Nanobody mutations against an ASCH domain protein

The target is an ASCH domain-containing protein from Eubacteriales. Its site combines a helical stretch (Pro6, Glu7, Val9, Glu10, Pro11, Leu13, Ser14), loop residues (Leu38, Arg41, Met42, Glu43) and strand residues (Phe45, Leu101) is described below using sequential numbering along each chain, rather than an antibody scheme.

Target sequence: MILFKPEHVEPILSGCKTQTRRLGKKRWKVGSVHQCRLSYRMEPFAYVRVTAVRRERLGNITDDDARREGYLSVEAYREAFERIYGFWDPDVDVWVVDFELVRQS

Starting nanobody: QVQLVETGGGLVQAGGSLRLSCAASGRNVFILAFAWFRQAPGTEREFVALIRWTGATQYADSVKGRFVISRDNDKNMAYLQMNSLKSEDTAIYYCGAITPPGYRRGYGLSAVDYWGQGTQVTVSS

Here is the predicted structure of the unmutated complex.
Amino acid sequence: MILFKPEHVEPILSGCKTQTRRLGKKRWKVGSVHQCRLSYRMEPFAYVRVTAVRRERLGNITDDDARREGYLSVEAYREAFERIYGFWDPDVDVWVVDFELVRQS
Amino acid sequence: QVQLVETGGGLVQAGGSLRLSCAASGRNVFILAFAWFRQAPGTEREFVALIRWTGATQYADSVKGRFVISRDNDKNMAYLQMNSLKSEDTAIYYCGAITPPGYRRGYGLSAVDYWGQGTQVTVSS
């Protein structure tokens, strides 16, 4: 299961959002399938397959990466990150998880 | 699969009010939007109102300011409060649900994955 914010639902479903950055330990394996949810209580809104996992510094995000995260720019991504997590530290390491939408029948 | 059941239709005098309900049941499915459509005899099915899972709403111009759509995500219910009813509101009202597979077609008639059987609303003078 992967938790997302409300603003991520339509970008994931359209295929525009294909990447997420996560703090903490590596929890993702290439090829694994995960439910996408807004909360533990809500039904999943999508299923995604992990296609790549890499470690990088948060501040190394590019405008292309920000678009894959579902934002127009690095500046928009940083603002959303600060709103969600309460801080922005470009020197913190994150797991960058690439994924693709698994189609539901 | 999702089943939709509309209730709350009936006969009402012009200027009156009705509240329609739509209950969704079936397999665990994320409902991106509930929508209401209506069809009068000899016409095409027309859009009335839509509510997204975020609470964001859209209304047809003909009902704006008179109808209010709402939803209860915990109960998988949608509601249409219809006020200041006119004879031209007489129709069969259909509930529709848009789910993740339908989203690729946006938030419109073609995106509706599931339909209810409809409930009659008749407005008399």

All structures and outcomes here come from computation, and no affinity has been measured. Each mutant is compared with the template, the best design so far. Mutations are always in the nanobody, and the partners they contact belong to the target.

The F30L, P100N mutant is predicted to bind more weakly than the starting template. In CDR1, Phe30 had rested against the target's Leu38, Met42, Pro44 and Phe45, while Pro100 in CDR3 met Leu13 and Phe45. The mutant cannot be placed reliably. Both mutations plausibly cost nonpolar contact, and neither is kept.

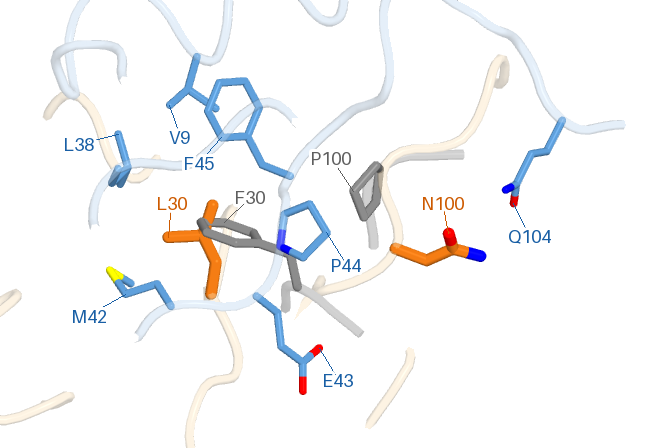
F30L and P100N near target Leu38, Met42, Pro44 and Phe45, with old side chains gray, new ones orange and target residues blue. Dashes in these pictures mark polar contacts in a single prediction; the description keeps to bonds found in a majority of the models.

Predicted binding after N28F and R104F improves. Asn28 lay against the target's Glu43, whereas Phe28 leans on Arg41 and Met42 and forms a backbone hydrogen bond with Glu43. Arg104 sat near the target's Arg103, a like charge, and Phe104 instead packs against that residue, Leu13 and Leu101. Added packing and relief of repulsion may both help. The pair joins the template.

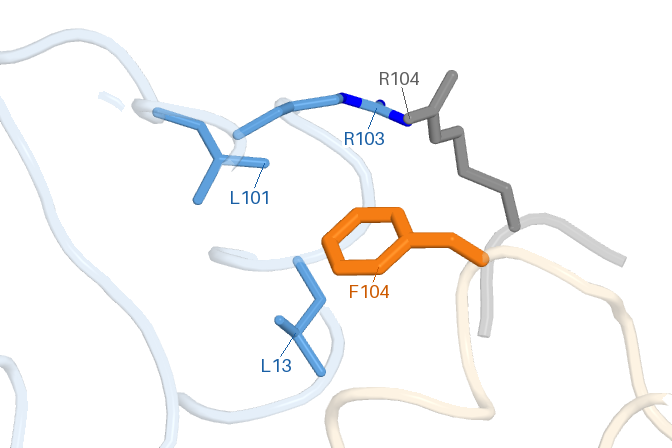
R104F beside target Leu13, Leu101 and Arg103.

Swapped into the template, F34M and T54L boost predicted binding. Position 34 makes no lasting contact with either side chain. In CDR2, Leu54 reaches the target's Glu7, which Thr54 did not. Both mutations are kept, although Phe28 loses Met42, Val29 loses Glu43, and Trp53 gives up a hydrogen bond to Glu10.

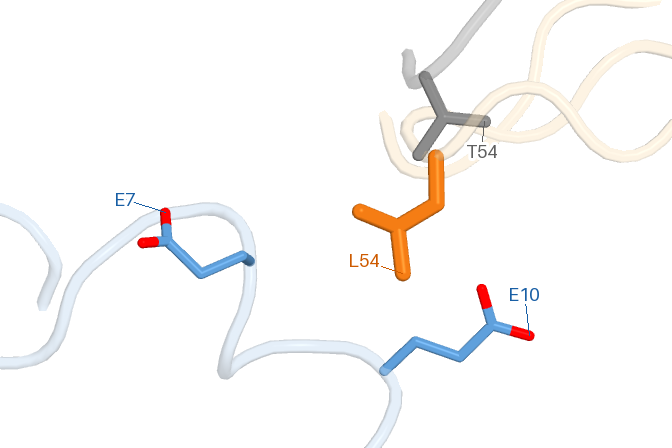
T54L beside target Glu7 and Glu10.

For P101R, computed binding is stronger than the template's. Neither proline nor arginine at this CDR3 position holds on to the target, so the contacts do not explain the gain. Arg101 is carried forward.

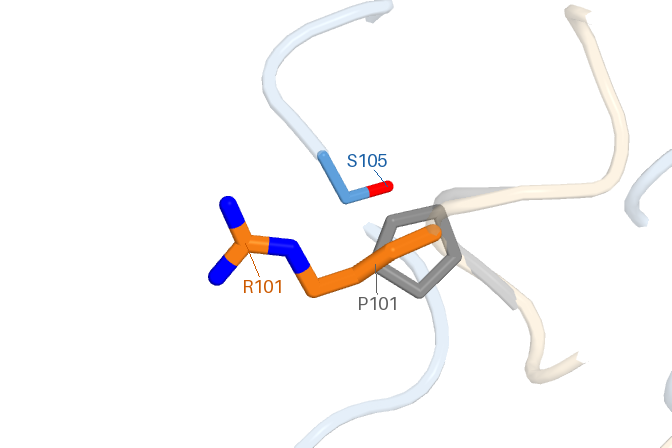
P101R with target Ser105.

F28A with R101I greatly weakens predicted binding. Ala28 keeps the backbone hydrogen bond to the target's Glu43 but trades Arg41 for Met42, and position 101 still has no stable partner. Losing the ring, the arginine or both could be responsible. The template stays.

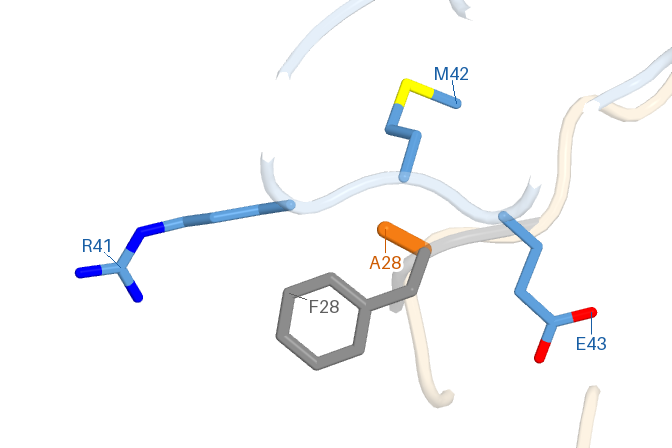
F28A beside target Arg41, Met42 and Glu43.

The F30I mutant shows sharply reduced binding in the model. In this template, Phe30 sits against the target's Pro6, Val9 and Leu38. Ile30 keeps the last two and exchanges Pro6 for Phe45, while Trp53 gains Leu38 and Leu32 loses Glu10. Both side chains are hydrophobic, so this patch probably prefers the size and flat shape of a ring. Phe30 remains.

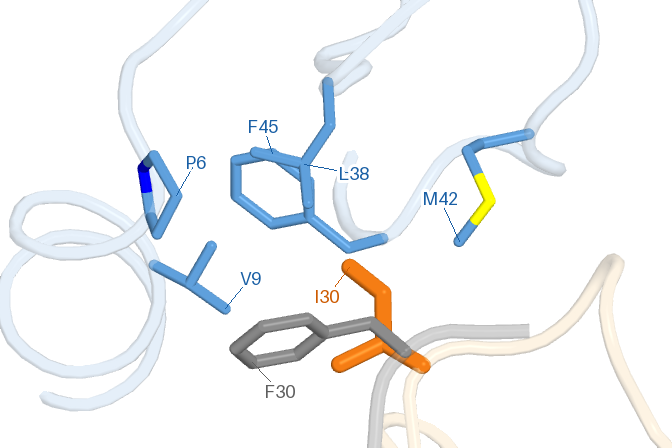
F30I among target Pro6, Val9, Leu38, Met42 and Phe45.

Against the template, the P100F, Y103S mutant is expected to bind far more weakly. Pro100 had covered the target's Phe45, and Tyr103 had spanned Glu10, Leu13 and Ser14. No dependable pose emerges. Added bulk at 100 or lost bulk at 103 could disturb CDR3, and both mutations are dropped.

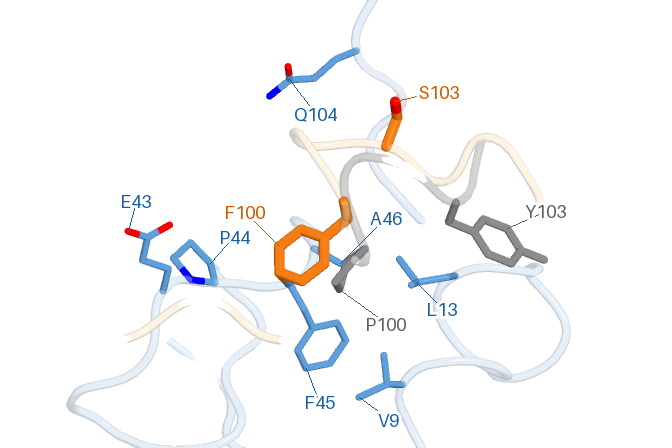
P100F and Y103S near target Val9, Leu13 and Phe45.

Modelled binding after Y103E deteriorates badly. Where tyrosine lay along the target's helix, glutamate only grazes Leu13 and Leu101. Neighbouring Phe104 also loses the target's Leu101 and Arg103. The ring likely supplies a packing surface that a smaller, charged side chain cannot, so Tyr103 stays.

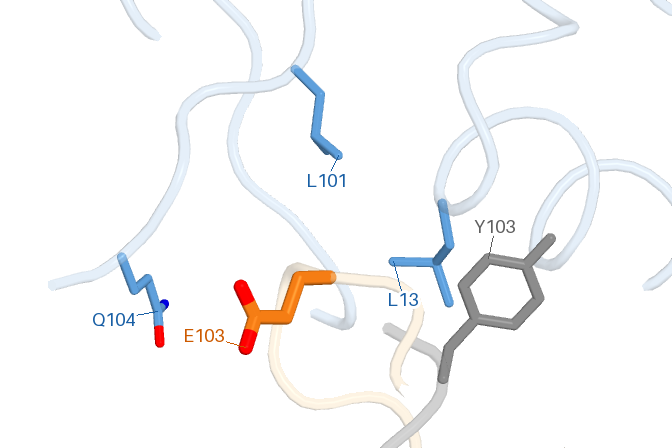
Y103E near target Leu13 and Leu101, with the old binder laid onto the new pose.

Introduced into the template, F28D severely impairs predicted binding. Phe28 had packed against the target's Arg41, with its backbone bonded to Glu43, and the mutant finds no convincing pose. Aspartate might seem a natural partner for arginine, but it removes the ring and brings negative charge toward Glu43. It is not adopted.

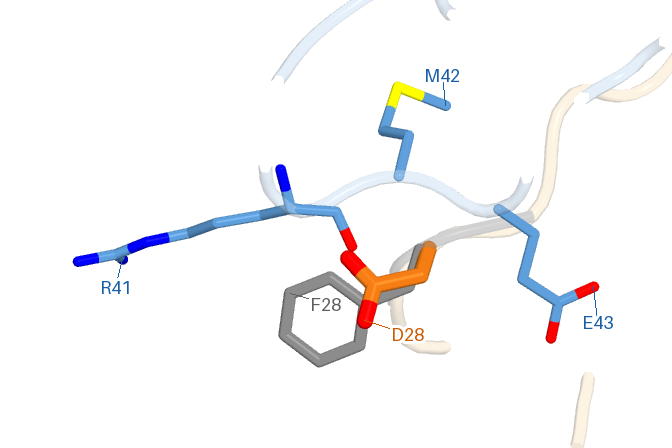
F28D near target Arg41, Met42 and Glu43, with the mutant laid onto the template's pose.

With L54T, computed binding is weaker than the template's. Leu54 lies on the target's Glu7 and Pro11, and threonine keeps neither contact, although Trp53 regains its hydrogen bond to Glu10. This reversal isolates position 54 and suggests that leucine's nonpolar reach is worth more than that bond. Leu54 is retained.

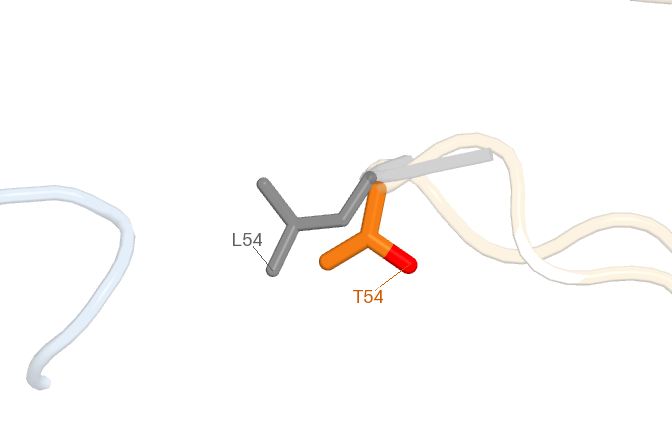
L54T, with the old binder laid onto the new pose and no target residue close enough to draw.

Together, L32I, A56S, Y107R and G108S strengthen predicted binding. Ile32 packs against the target's Glu10 as leucine did, Ser56 newly brushes it, and Leu54 now reaches it too. Arg107 lacks the hydrogen bond Tyr107 made to Glu10, and position 108 still has no steady partner. The Arg52 salt bridge to Glu10 and the Phe28 backbone bond to Glu43 also disappear. Packing may outweigh these polar losses, but no single mutation can be credited. All four enter the template.

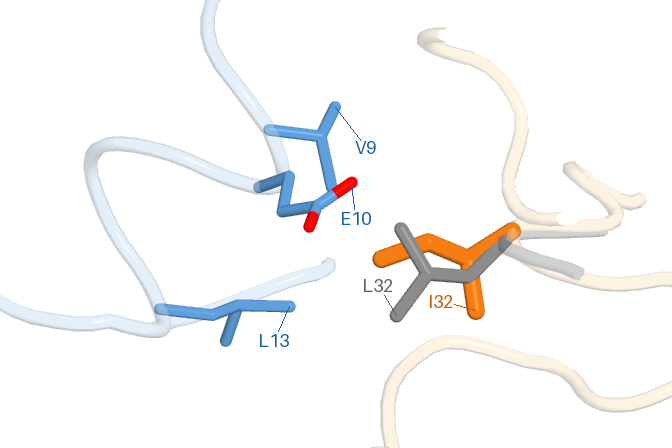
L32I beside target Val9, Glu10 and Leu13.

The F28S, R52K, S56R, F104M mutant shows reduced predicted binding. Ser28 restores the backbone bond to the target's Glu43 but leaves Arg41. Lys52 keeps arginine's packing on Glu10 and adds a salt bridge, Arg56 loses serine's light touch there, and Met104 still meets Leu13. Elsewhere, Tyr103 gains a hydrogen bond to Glu10 and Pro100 gains Leu13, while Leu54 loses Glu10. The new polar bonds apparently fail to repay the losses, and the template is unchanged.

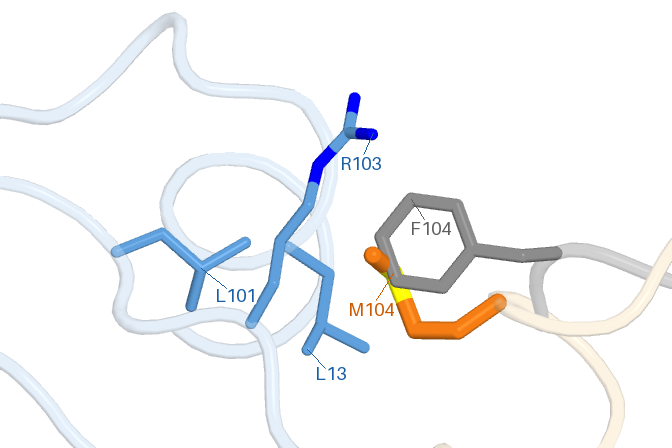
F104M beside target Leu13, Leu101 and Arg103.

Compared with the template, the V29T, I32T, W53R, Y103L mutant is predicted to bind far more weakly. Val29 only skimmed the target's Met42, but Ile32 covered Glu10, Trp53 covered Pro6 and Glu7, and Tyr103 covered Leu13. The mutant has no reliable pose, perhaps because so much helix packing changes at once. None of these is kept.

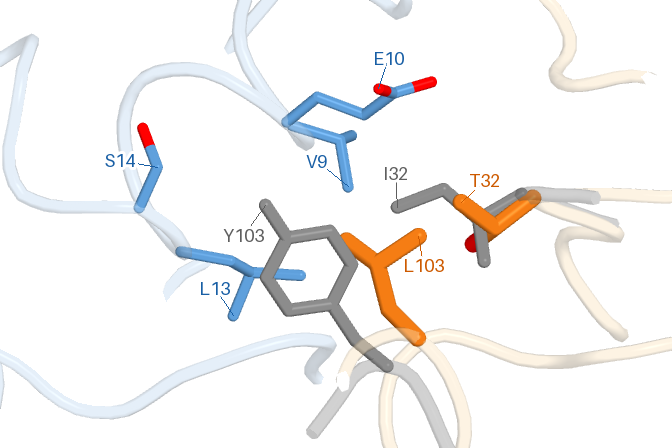
Y103L and I32T near target Val9, Glu10, Leu13 and Ser14.

Computed binding after L54G and F104R declines. Gly54 just grazes the target's Glu10, where leucine covered Glu7, Glu10 and Pro11. Arg104 gives up Leu13 and again approaches the target's positive Arg103. Both changes look costly, and the pair is set aside despite the return of the Arg52 salt bridge and the Phe28 backbone bond.

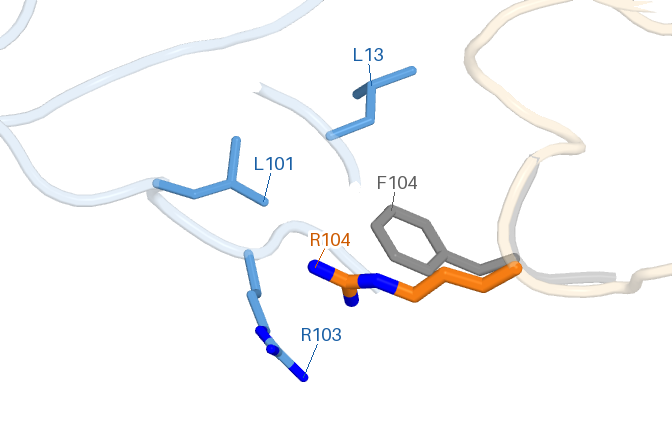
F104R beside target Leu13, Leu101 and Arg103.

Placed in the template, V29E, R52E, W53F and F104R strongly impair predicted binding. The original residues touched the target's Met42, Glu10, Pro6 with Glu7, and Leu13, respectively. The mutant cannot be positioned with confidence. Like charges at 52 (facing Glu10) and 104 (facing the target's Arg103) are plausible causes, as is the smaller ring at 53. The template stands.

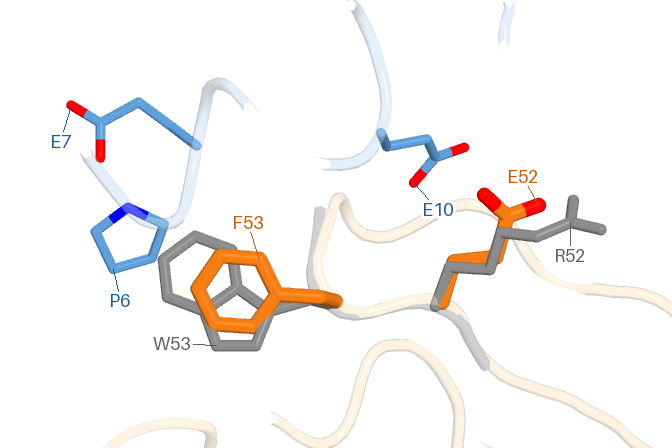
W53F and R52E near target Pro6, Glu7 and Glu10, with the mutant laid onto the template's pose.

For F30L, R52K, Y103A and F104A, expected binding falls far below the template's. These remove the Phe30 ring from the target's Pro6, Val9 and Leu38, alter the contact with Glu10, and strip both CDR3 rings from Leu13. No trustworthy pose results, consistent with a need for aromatic packing. The mutations are discarded.

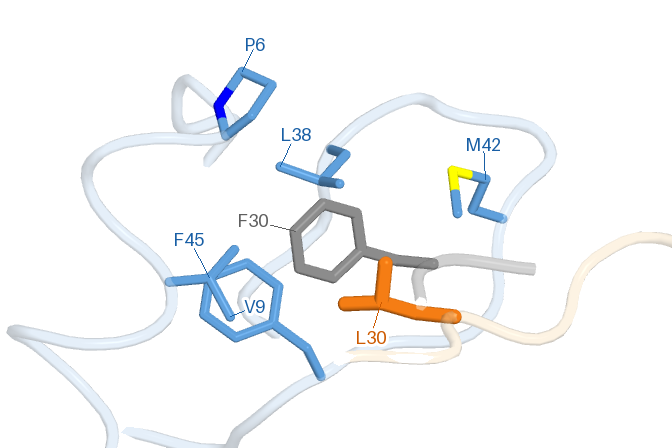
F30L among target Pro6, Val9, Leu38, Met42 and Phe45.

R27H with L54G weakens predicted binding. His27 removes a positive charge near the target's Arg41 but makes no stable contact. Gly54 forms a backbone hydrogen bond to Glu10 in place of leucine's broad packing. As with threonine, lost reach at 54 is the likely cost, so any benefit from His27 remains unknown. Neither is kept.

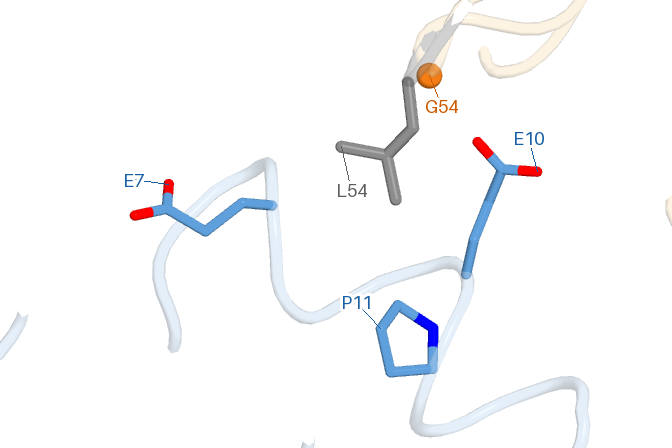
L54G beside target Glu7, Glu10 and Pro11.

The V29P mutant shows lower modelled binding. Proline brushes the target's Met42 just as valine does, but Phe28 loses Arg41 and Leu54 loses Glu10. Proline's constrained backbone may shift CDR1 and the way the nanobody sits. Val29 stays.

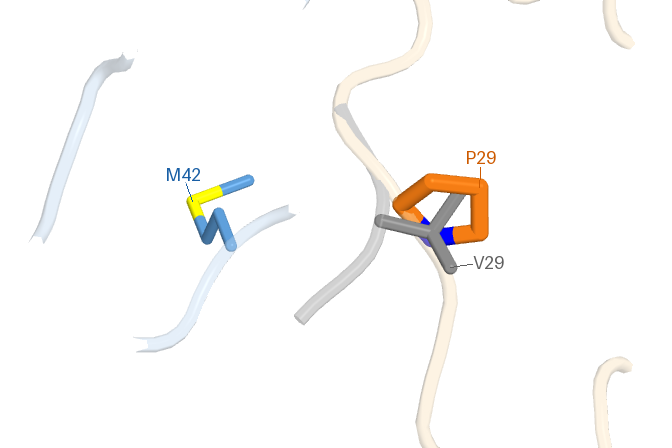
V29P beside target Met42.

The best design is therefore the template completed by L32I, A56S, Y107R and G108S, which also carries N28F, F34M, T54L, P101R and R104F. Its interface is modelled with confidence, and it is predicted to bind far better than the starting nanobody.

Final nanobody: QVQLVETGGGLVQAGGSLRLSCAASGRFVFIIAMAWFRQAPGTEREFVALIRWLGSTQYADSVKGRFVISRDNDKNMAYLQMNSLKSEDTAIYYCGAITPRGYFRGRSLSAVDYWGQGTQVTVSS

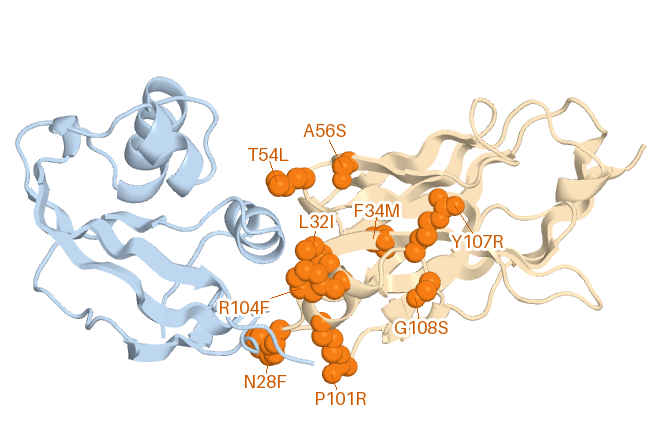
The final complex, with the target pale blue, the nanobody pale orange and side chains that differ from the start as orange spheres.

The predictions favor a nanobody that covers the target's helix and neighbouring loop with large, mostly nonpolar side chains. Single mutations support Phe30 against Pro6, Val9 and Leu38, Tyr103 against Leu13, Phe28 against Arg41, and Leu54 across Glu7, Glu10 and Pro11. They also favor Arg101, for reasons the contacts leave open. Phe104 on Leu13, Trp53 on Pro6 and Glu7, Pro100 on Phe45, and Ile32 and Arg52 on Glu10 complete the interface, though they were changed only in combinations.

The predictions argue against acidic residues at nanobody positions 28 and 103, smaller side chains at 30 and 54, proline at 29, and probably arginine at 104. Even beside the target's charged residues, they tend to reward packing over an extra hydrogen bond or salt bridge.